Notes on a designed minibinder for a polyhydroxyalkanoic acid system family protein

The target was a polyhydroxyalkanoic acid system family protein from Bdellovibrionota, possibly a single domain of it.

Target sequence: MATYKRSIPIPGKTSAEIYDRISKAISKFQENDSGKFGKFDITTDAASKSVKLESSHVTADLQCMDGEVQLAGKLSFLASAFKSKIDSGINDWVAKAFQS
Starting binder sequence: NYYYYYYYYYKALKRMQKLLQRLFDKLDNGEITADEIVDIIVEFVEENEYDEPVIEEAVSLVKLLFAVQGAGAGAAAAKLPKKMKKLLKKKKQ

Here is the predicted structure of the unmutated complex.
């Protein structure tokens, strides 16, 4: 298991604004996550402004804070070979989620 | 035998990992498309007659990698689980 930790700055946004946009983006991801194979379990908690994503290879916990998201996750042996691609993709995903 | 399942599973995942590293490197440099990756993976799974646990692990990782690639990979990400379901149904018959 490889540990993955990031603090992603989102200046000018409150934790509530960040949570709202992230939860909407995740809902869209969930709508496209069909079928049995490769299913991701996603749990949101509006009170704590957190999101948990789980699969057989990846766990991720997102904590929305004023001006940032704290991401903590774990990658399986198979997934750990793709850490740099996952890291770059998360950067792009966050940038897209907060585009106007 | 339970020990043989773990050995088979580990070897299958290692082979899948190596294939996926090559495919996603090629995707990054524009040598193949996301749809081509799906087709190659389906063919690889069929040729090696991998069972459901191997397929589940591979599809989960590929969906994650496609999700982080952005909009161009979304349609391909949706196709892969469906093609694997069809492959498993055909294999069982």
């Amino acid at each position: 298991m490889a540990t993955y930790k990031r603090s992603i700055p989102i200046p000018g946004k409150t934790s509530a604004e960040i949570y709202d946009r992230i939860s909407k983006a995740i809902s869209k991801f969930q709508e496209n996550d069909s079928g049995k194979f490769g299913k991701f379990d996603i749990t949101t908690d509006a009170a704590s402004k957190s999101v948990k994503l789980e699969s057989s290879h990846v766990t991720a916990d997102l904590q929305c804070m004023d001006g940032e998201v704290q991401l903590a996750g774990k990658l399986s042996f198979l997934a750990s070979a793709f850490k740099s691609k996952i890291d770059s993709g998360i950067n792009d995903w966050v940038a897209k989620a907060f585009q106007s | 035998n339970y020990y043989y399942y773990y050995y088979y599973y580990y070897k299958a995942l290692k082979r899948m990992q190596k294939l996926l590293q090559r495919l996603f490197d090629k995707l990054d440099n524009g040598e193949i498309t996301a749809d081509e990756i799906v087709d190659i993976i389906v063919e690889f799974v069929e040729e090696n007659e991998y069972d459901e646990p191997v397929i589940e692990e591979a599809v989960s990782l590929v969906k994650l990698l496609f999700a982080v690639q952005g909009a161009g990979a979304g349609a391909a990400a949706a196709k892969l689980p469906k093609k694997m379901k069809k492959l498993l149904k055909k294999k069982k018959q």

Nothing here was measured in a laboratory: the structures and the effects on binding are all computational predictions.

The first mutant carried the substitution K63R, in helix 3 of the binder. It was predicted to be harmless, with affinity about unchanged, so the starting design remained the current lead. K63 had formed a salt bridge with the target's D33 and used its side chain to hydrogen-bond the backbone of the target's G38. R63 kept the bond to G38 but not the salt bridge, and the binder's D25 lost its own salt bridge with the target's K85. Arginine is also positively charged, which may be why so little changed.

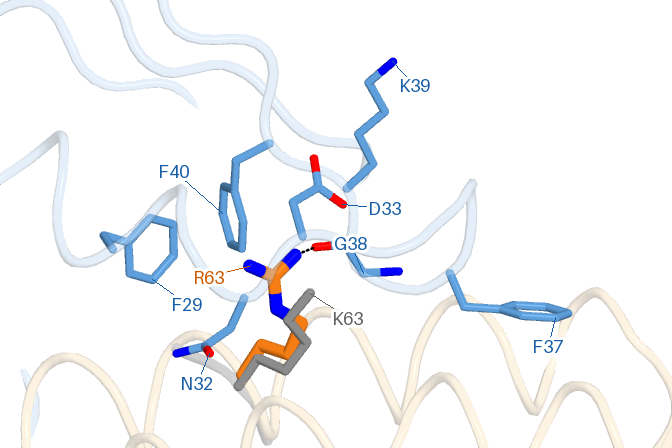
Close-up of K63R, with the old side chain in gray, the new one in orange and target residues, among them D33, F37 and G38, in blue. Throughout, dashed lines are the polar contacts of just the one model drawn; some don't hold up in repeat predictions, and the text doesn't count them.

The second mutant changed the same position to an acid, K63D. This too was predicted to be harmless, and the current lead stayed as it was. The salt bridge to the target's D33 and the hydrogen bond to G38 both disappeared, leaving D63 with only a slight contact to the target's F37. Elsewhere, the binder's Q17 came to rest against the target's F82. Putting a negative charge near D33 would normally look unfavorable, so the contacts do not explain the neutral result. Position 63 perhaps carried little weight in this version of the binder.

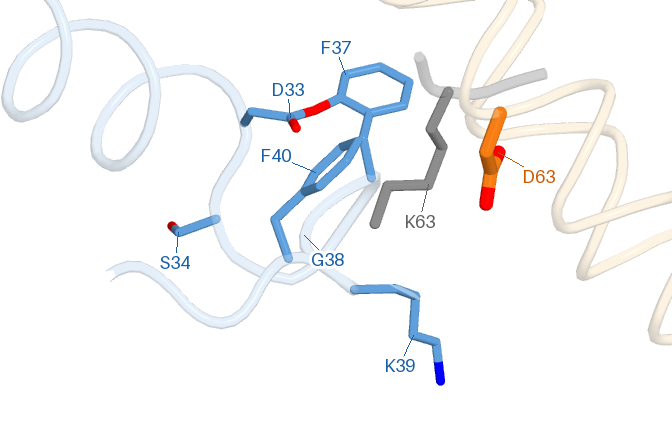
Close-up of K63D, with the target's D33, F37, G38 and F40 among the residues drawn.

Next came L65H, also in helix 3. This mutant fell far behind in the prediction, and the current lead was kept. L65 had lain against the target's F82. With histidine in its place, the model no longer gave a binding arrangement it could be confident in, so there were no new contacts worth interpreting. A likely reason is polarity: leucine is greasy and suits an aromatic neighbor such as F82, whereas histidine is more polar.

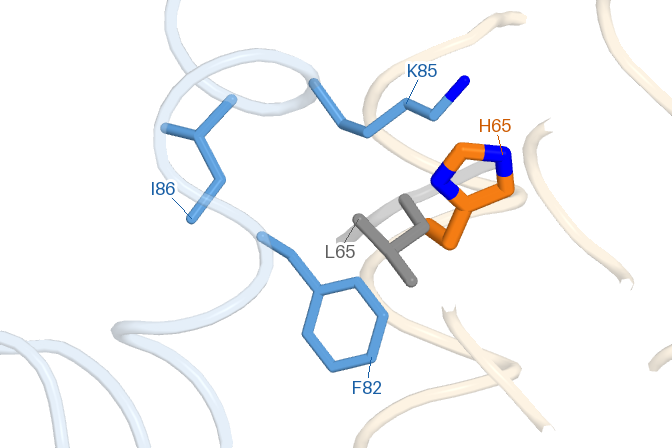
Close-up of L65H beside the target's F82, K85 and I86.

The fourth mutant carried L88I, in helix 4. Its predicted affinity was about the same, and the current lead did not change. Both L88 and I88 touched the target's F37. The two side chains have the same atoms in a different branching pattern, so they are equally greasy and equal in size, which probably accounts for the similar result.

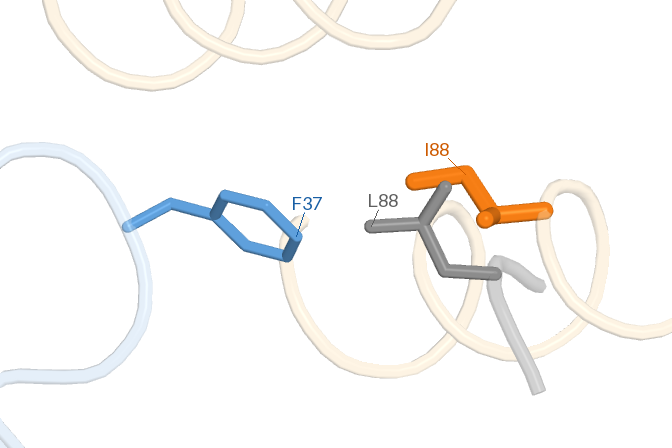
Close-up of L88I and the target's F37.

F24D placed an acid in helix 1. The mutant was a poorer predicted binder, and the current lead stood. F24 had rested on the target's K85. D24 formed a salt bridge with K85 and also touched F82, but the neighboring D25 lost its salt bridge with that same lysine. The binding pose shifted, bringing the binder's K14 against the target's F77 and a hydrogen bond from Q69 to K85. One inference is that the new charge pair mostly replaced an old one, while a large nonpolar side chain was given up.

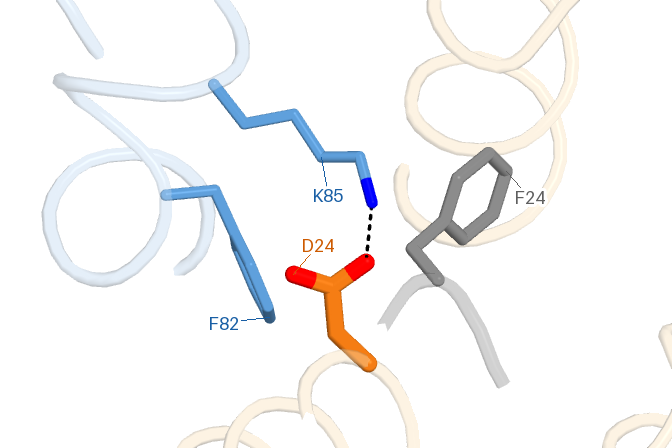
Close-up of F24D with the target's F82 and K85.

In the sixth mutant, V59A trimmed a side chain in helix 3. The substitution was predicted to be harmless, and the current lead was retained. V59 had touched the target's F37, and the smaller A59 still did. Around it, K14, Q17 and M84 of the binder gained contacts with F77, F82 and F37 of the target, while L61 lost L78 and L64 lost V58. Alanine remains nonpolar, so the character of the contact with F37 was preserved, which may be why the loss of bulk mattered little.

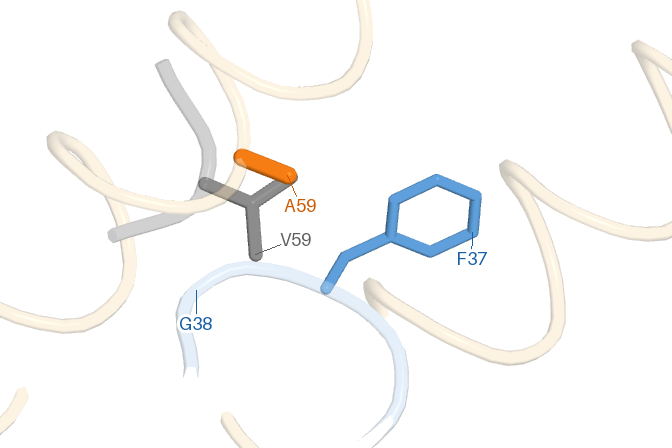
Close-up of V59A near the target's F37 and G38.

The seventh mutant combined two substitutions in helix 1, Q17V and F24L. Together they were predicted to strengthen binding, and this mutant became the current lead. Q17 had used its side chain to hydrogen-bond the backbone of the target's F77 while touching L78 and A81. V17 gave up that bond, kept L78 and reached F82. L24 kept the contact with K85 and added F82. In helix 3, K63 now bonded to the backbone of F37 and touched F40, L65 gained I86, and L61 lost L78. Two nonpolar side chains facing F82 plausibly suited that greasy surface, but the pair was tested together, so neither can take the credit.

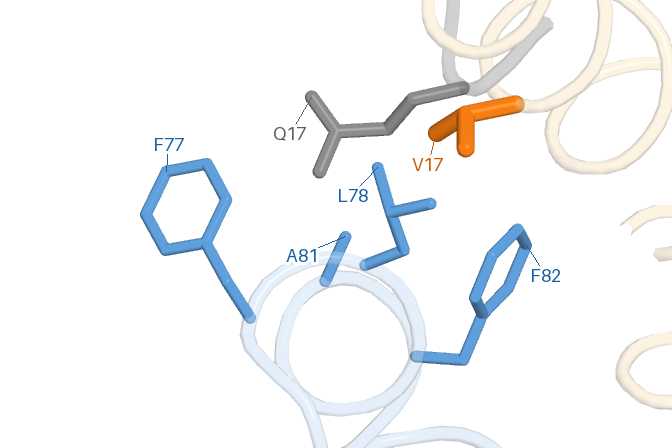
Close-up of Q17V with the target's F77, L78, A81 and F82.

Y4D was made near the start of helix 1, in the run of tyrosines. The prediction put this mutant level with the current lead, which was kept. Neither Y4 nor D4 had a steady contact with the target. A residue that far from the interface would be expected to have little direct effect on binding, even when an aromatic side chain gives way to a charged one.

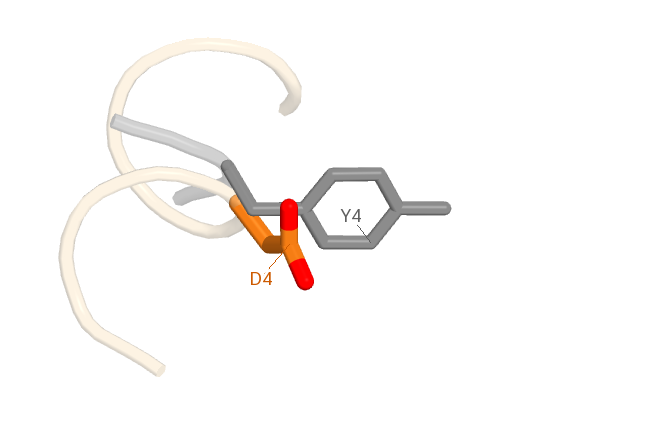
Close-up of Y4D, where no target residue is close enough to be drawn.

The ninth mutant carried L64F, in the middle of helix 3. It came out ahead in the prediction and became the current lead. L64 had touched only the target's V58, whereas F64 met F40, H57, V58, A79 and I86. The pose shifted as well: Q21 of the binder bonded to the backbone of A81, E57 touched L78 and S60 bonded to H57, while V17 lost L78 and both E52 and I55 lost F37. The larger aromatic side chain probably filled this mostly nonpolar pocket better than leucine did.

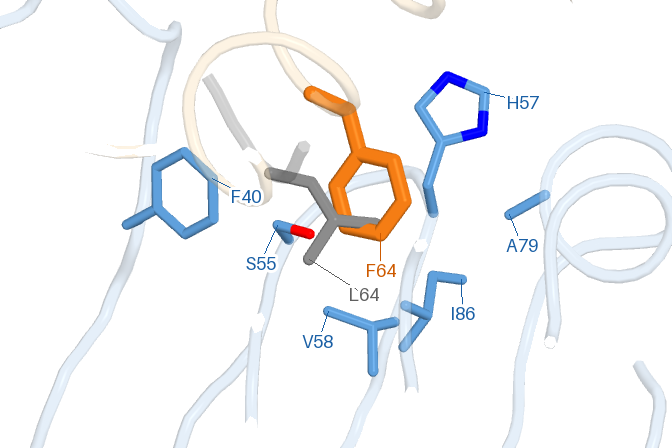
Close-up of L64F among the target's F40, H57, V58, A79 and I86.

Then came A67P, further along helix 3. This mutant was predicted to bind far more weakly, and the current lead was unchanged. A67 had touched the target's F37 and F40, while P67 kept only F37. Nearby, F66 lost its contact with F37 and L61 lost L78. Proline is a poor fit inside a helix because its ring restricts the backbone, and that is a likely source of the damage.

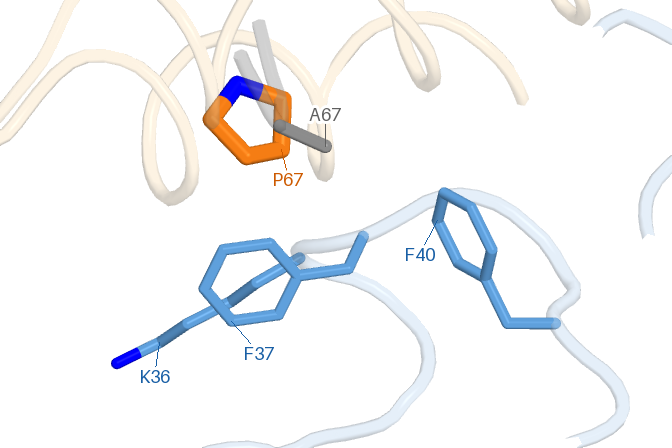
Close-up of A67P with the target's K36, F37 and F40.

K63R was then tried a second time, now in a binder that carried V17, L24 and F64. Here the substitution was predicted to be helpful, and the mutant became the current lead. K63 had been touching only the target's F37. R63 kept that contact, and its side chain also hydrogen-bonded the backbone of G35 and K36. Arginine can form more hydrogen bonds than lysine, which fits the new contacts. The same substitution had made no real difference in the starting design, a reminder that an effect can depend on the surrounding residues.

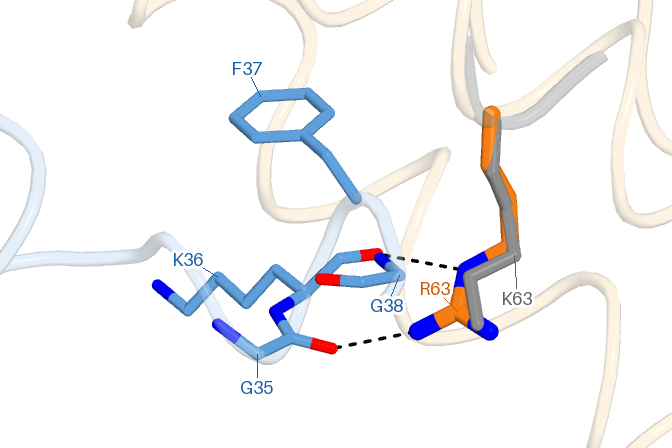
Close-up of K63R in the later binder, with the target's G35, K36, F37 and G38.

F66I replaced an aromatic residue in helix 3. Predicted affinity decreased greatly, and the current lead held its place. F66 had lain against the target's F37, while I66 had no steady contact with the target at all. The pose shifted, and R63 exchanged its bonds to G35 and K36, along with its contact to F37, for a bond to the backbone of G38. Isoleucine is nonpolar too, but it is smaller and has no ring to set against F37, which may be what was missed.

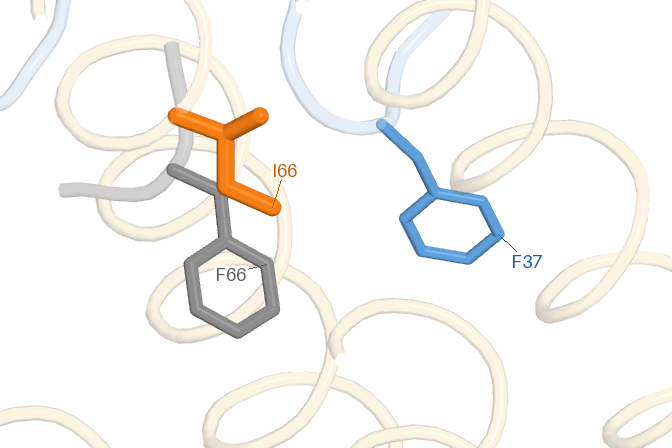
Close-up of F66I and the target's F37.

The next mutant joined E57R and R63F, both in helix 3. It was a far poorer predicted binder, and the current lead remained. R57 still touched the target's L78, as E57 had. F63 touched F37 and G38 but lost the hydrogen bonds that R63 had made to the backbone of G35 and K36. Phenylalanine's side chain cannot make such bonds, so their loss may have contributed, though the charge reversal at position 57 came at the same time and the two effects cannot be separated.

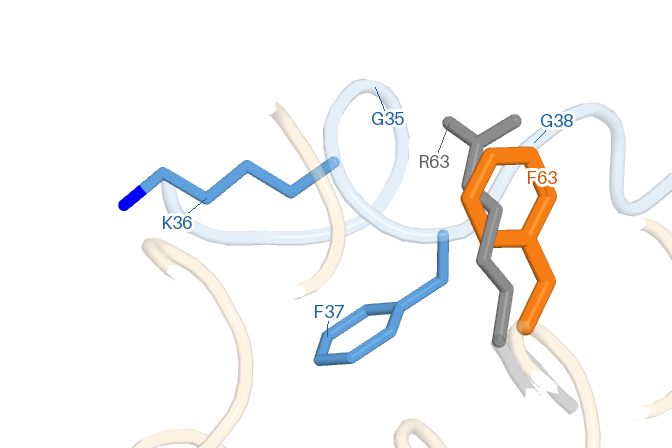
Close-up of R63F with the target's G35, K36, F37 and G38.

L24E in helix 1 was paired with E57N in helix 3. The double mutant was predicted to be very harmful to binding, and the current lead was kept. L24 had rested firmly on the target's F82 and K85, but E24 made only faint contact with either. E57 had touched L78, and N57 met L78 and H57 just as faintly. A charged side chain suits the aromatic F82 less well than leucine does, yet this mutant alone could not show which substitution did the harm.

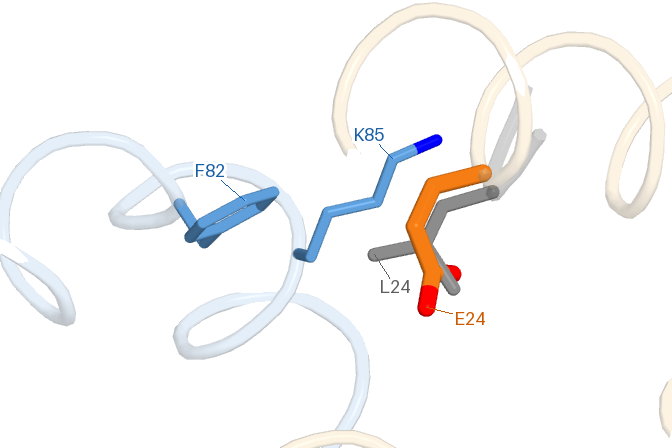
Close-up of L24E with the target's F82 and K85.

A67E returned to the small alanine of helix 3. The mutant came out far behind in the prediction, and the current lead did not change. Where A67 had touched the target's F37 and F40, E67 touched F29 instead. The pose shifted, R63 lost its bonds to G35 and K36, and L61 lost L78, although E56 and E57 of the binder gained contacts with F37 and H57. Glutamate is both larger than alanine and charged, a poor match for a spot beside two aromatic residues.

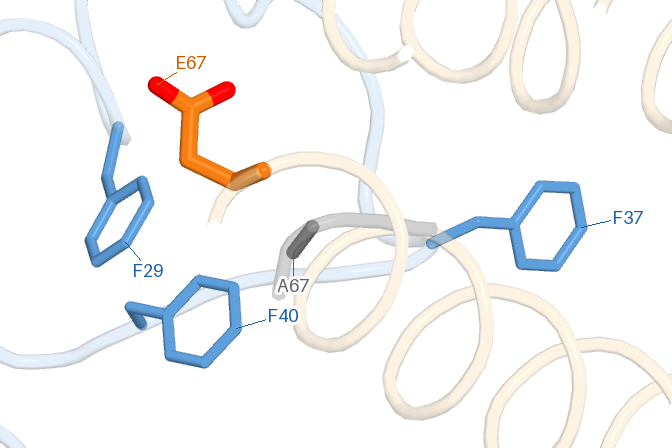
Close-up of A67E with the target's F29, F37 and F40.

V17I in helix 1 was combined with G74D in helix 4. Together they were predicted to weaken binding severely, and the current lead stayed. I17 kept the target's F82 and added L78, so its own contacts gave no hint of trouble. D74 brushed F29 and N32, where G74 had brushed K36 and F37. The pose shifted, and R63 lost all its contacts with G35, K36 and F37. The contacts do not settle which substitution was responsible.

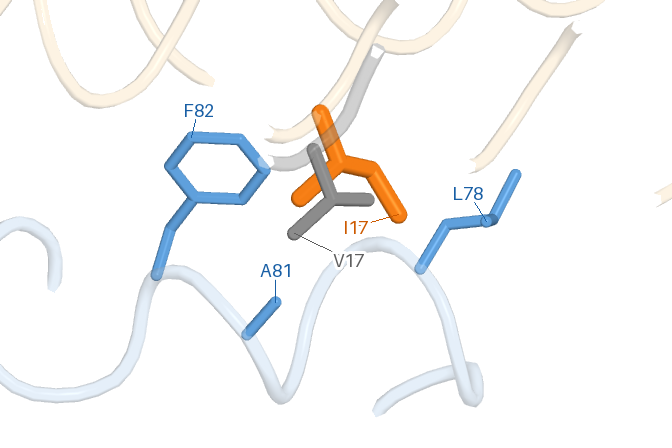
Close-up of V17I with the target's L78, A81 and F82.

E57N was then tested alone. By itself it was predicted to be very harmful, and the current lead remained. It was therefore enough to cause a large loss without L24E, whose own share stayed unknown. N57 gained hydrogen bonds to the target's H57 from both its backbone and its side chain, but it lost L78. The pose shifted, L61 also lost L78, and R63 lost G35 and K36. Asparagine is shorter than glutamate and uncharged, and the added bonds evidently did not make up for the contacts lost.

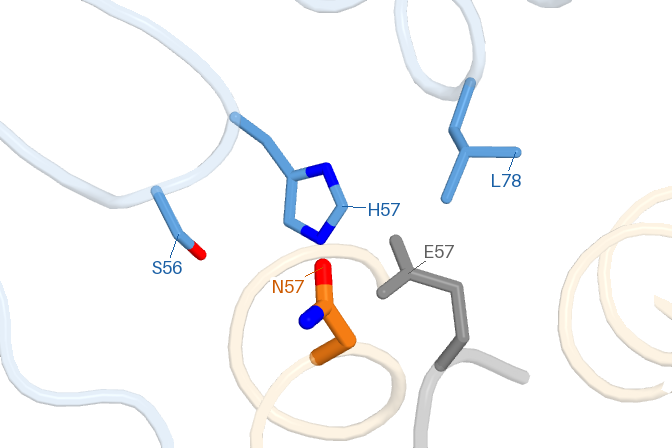
Close-up of E57N with the target's S56, H57 and L78.

The next mutant joined L20V in helix 1 with V68I in helix 3. The pair was predicted to be harmless, and the current lead was kept. V20 still touched the target's F82, while I68 moved from I86 to G89. Both changes swapped one nonpolar side chain for another of similar size, which probably explains the small effect.

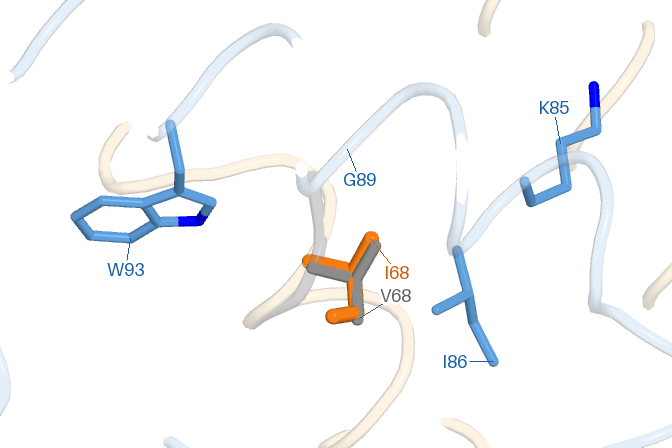
Close-up of V68I with the target's K85, I86, G89 and W93.

The last mutant combined L20F in helix 1 with L61M in helix 3. It was a poorer predicted binder, and the current lead stood. F20 still touched F82, and M61 still met H57, L78 and F82, but the backbone hydrogen bond from position 61 to H57 was gone, as was the contact between F64 and A79. Those losses may have mattered, but the two substitutions cannot be told apart.

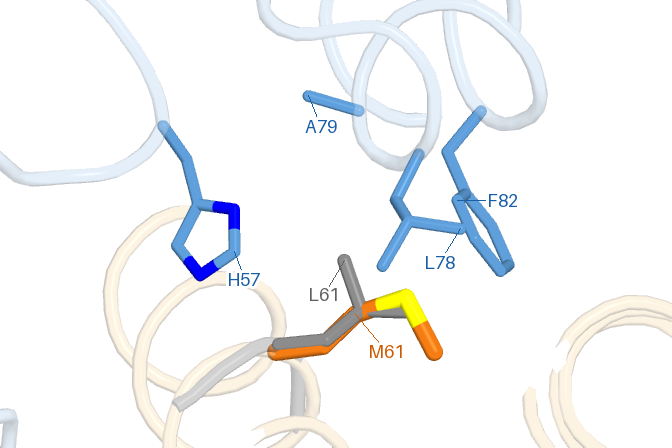
Close-up of L61M with the target's H57, L78, A79 and F82.

The best design overall was therefore the mutant carrying Q17V, F24L, L64F and K63R, predicted to bind far better than the starting design.

Final binder sequence: NYYYYYYYYYKALKRMVKLLQRLLDKLDNGEITADEIVDIIVEFVEENEYDEPVIEEAVSLVRFLFAVQGAGAGAAAAKLPKKMKKLLKKKKQ

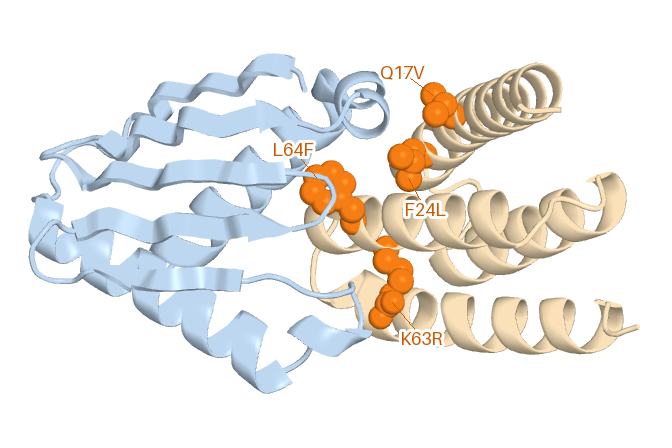
The whole final complex, with the target in pale blue, the binder in pale orange and the side chains that differ from the start as orange spheres.

Taken together, the predictions favor a binder that presents two helices to this target. On helix 1, positions 17, 20 and 24 face F82 and call for nonpolar side chains. Valine at 17 and leucine at 24 did well as a pair, and leucine or valine served at 20. Acids at 24 appeared only in weaker predicted binders, though one of those also carried the harmful E57N. D25 and D28 form salt bridges with K85 in the final model, but neither was tested.

Helix 3 carries most of the rest. Position 64 favors a large aromatic side chain, phenylalanine, among F40, H57, V58, A79 and I86. Position 65 favors leucine against F82, and position 66 phenylalanine against F37. Position 67 should stay small and nonpolar, since both proline and glutamate were very harmful there. Position 57 favors glutamate over asparagine. Position 63 favors arginine once the helpful changes at 17, 24 and 64 are present, while in the starting design even aspartate was tolerated there. Positions 4, 59 and 88 accepted the single changes tried, which leaves some freedom for other needs.

The main things to avoid are polar side chains facing F82, a proline within helix 3, and bulk or charge at position 67. A new hydrogen bond or salt bridge is also no guarantee of gain: F24D and E57N each added some and were still predicted to bind less well.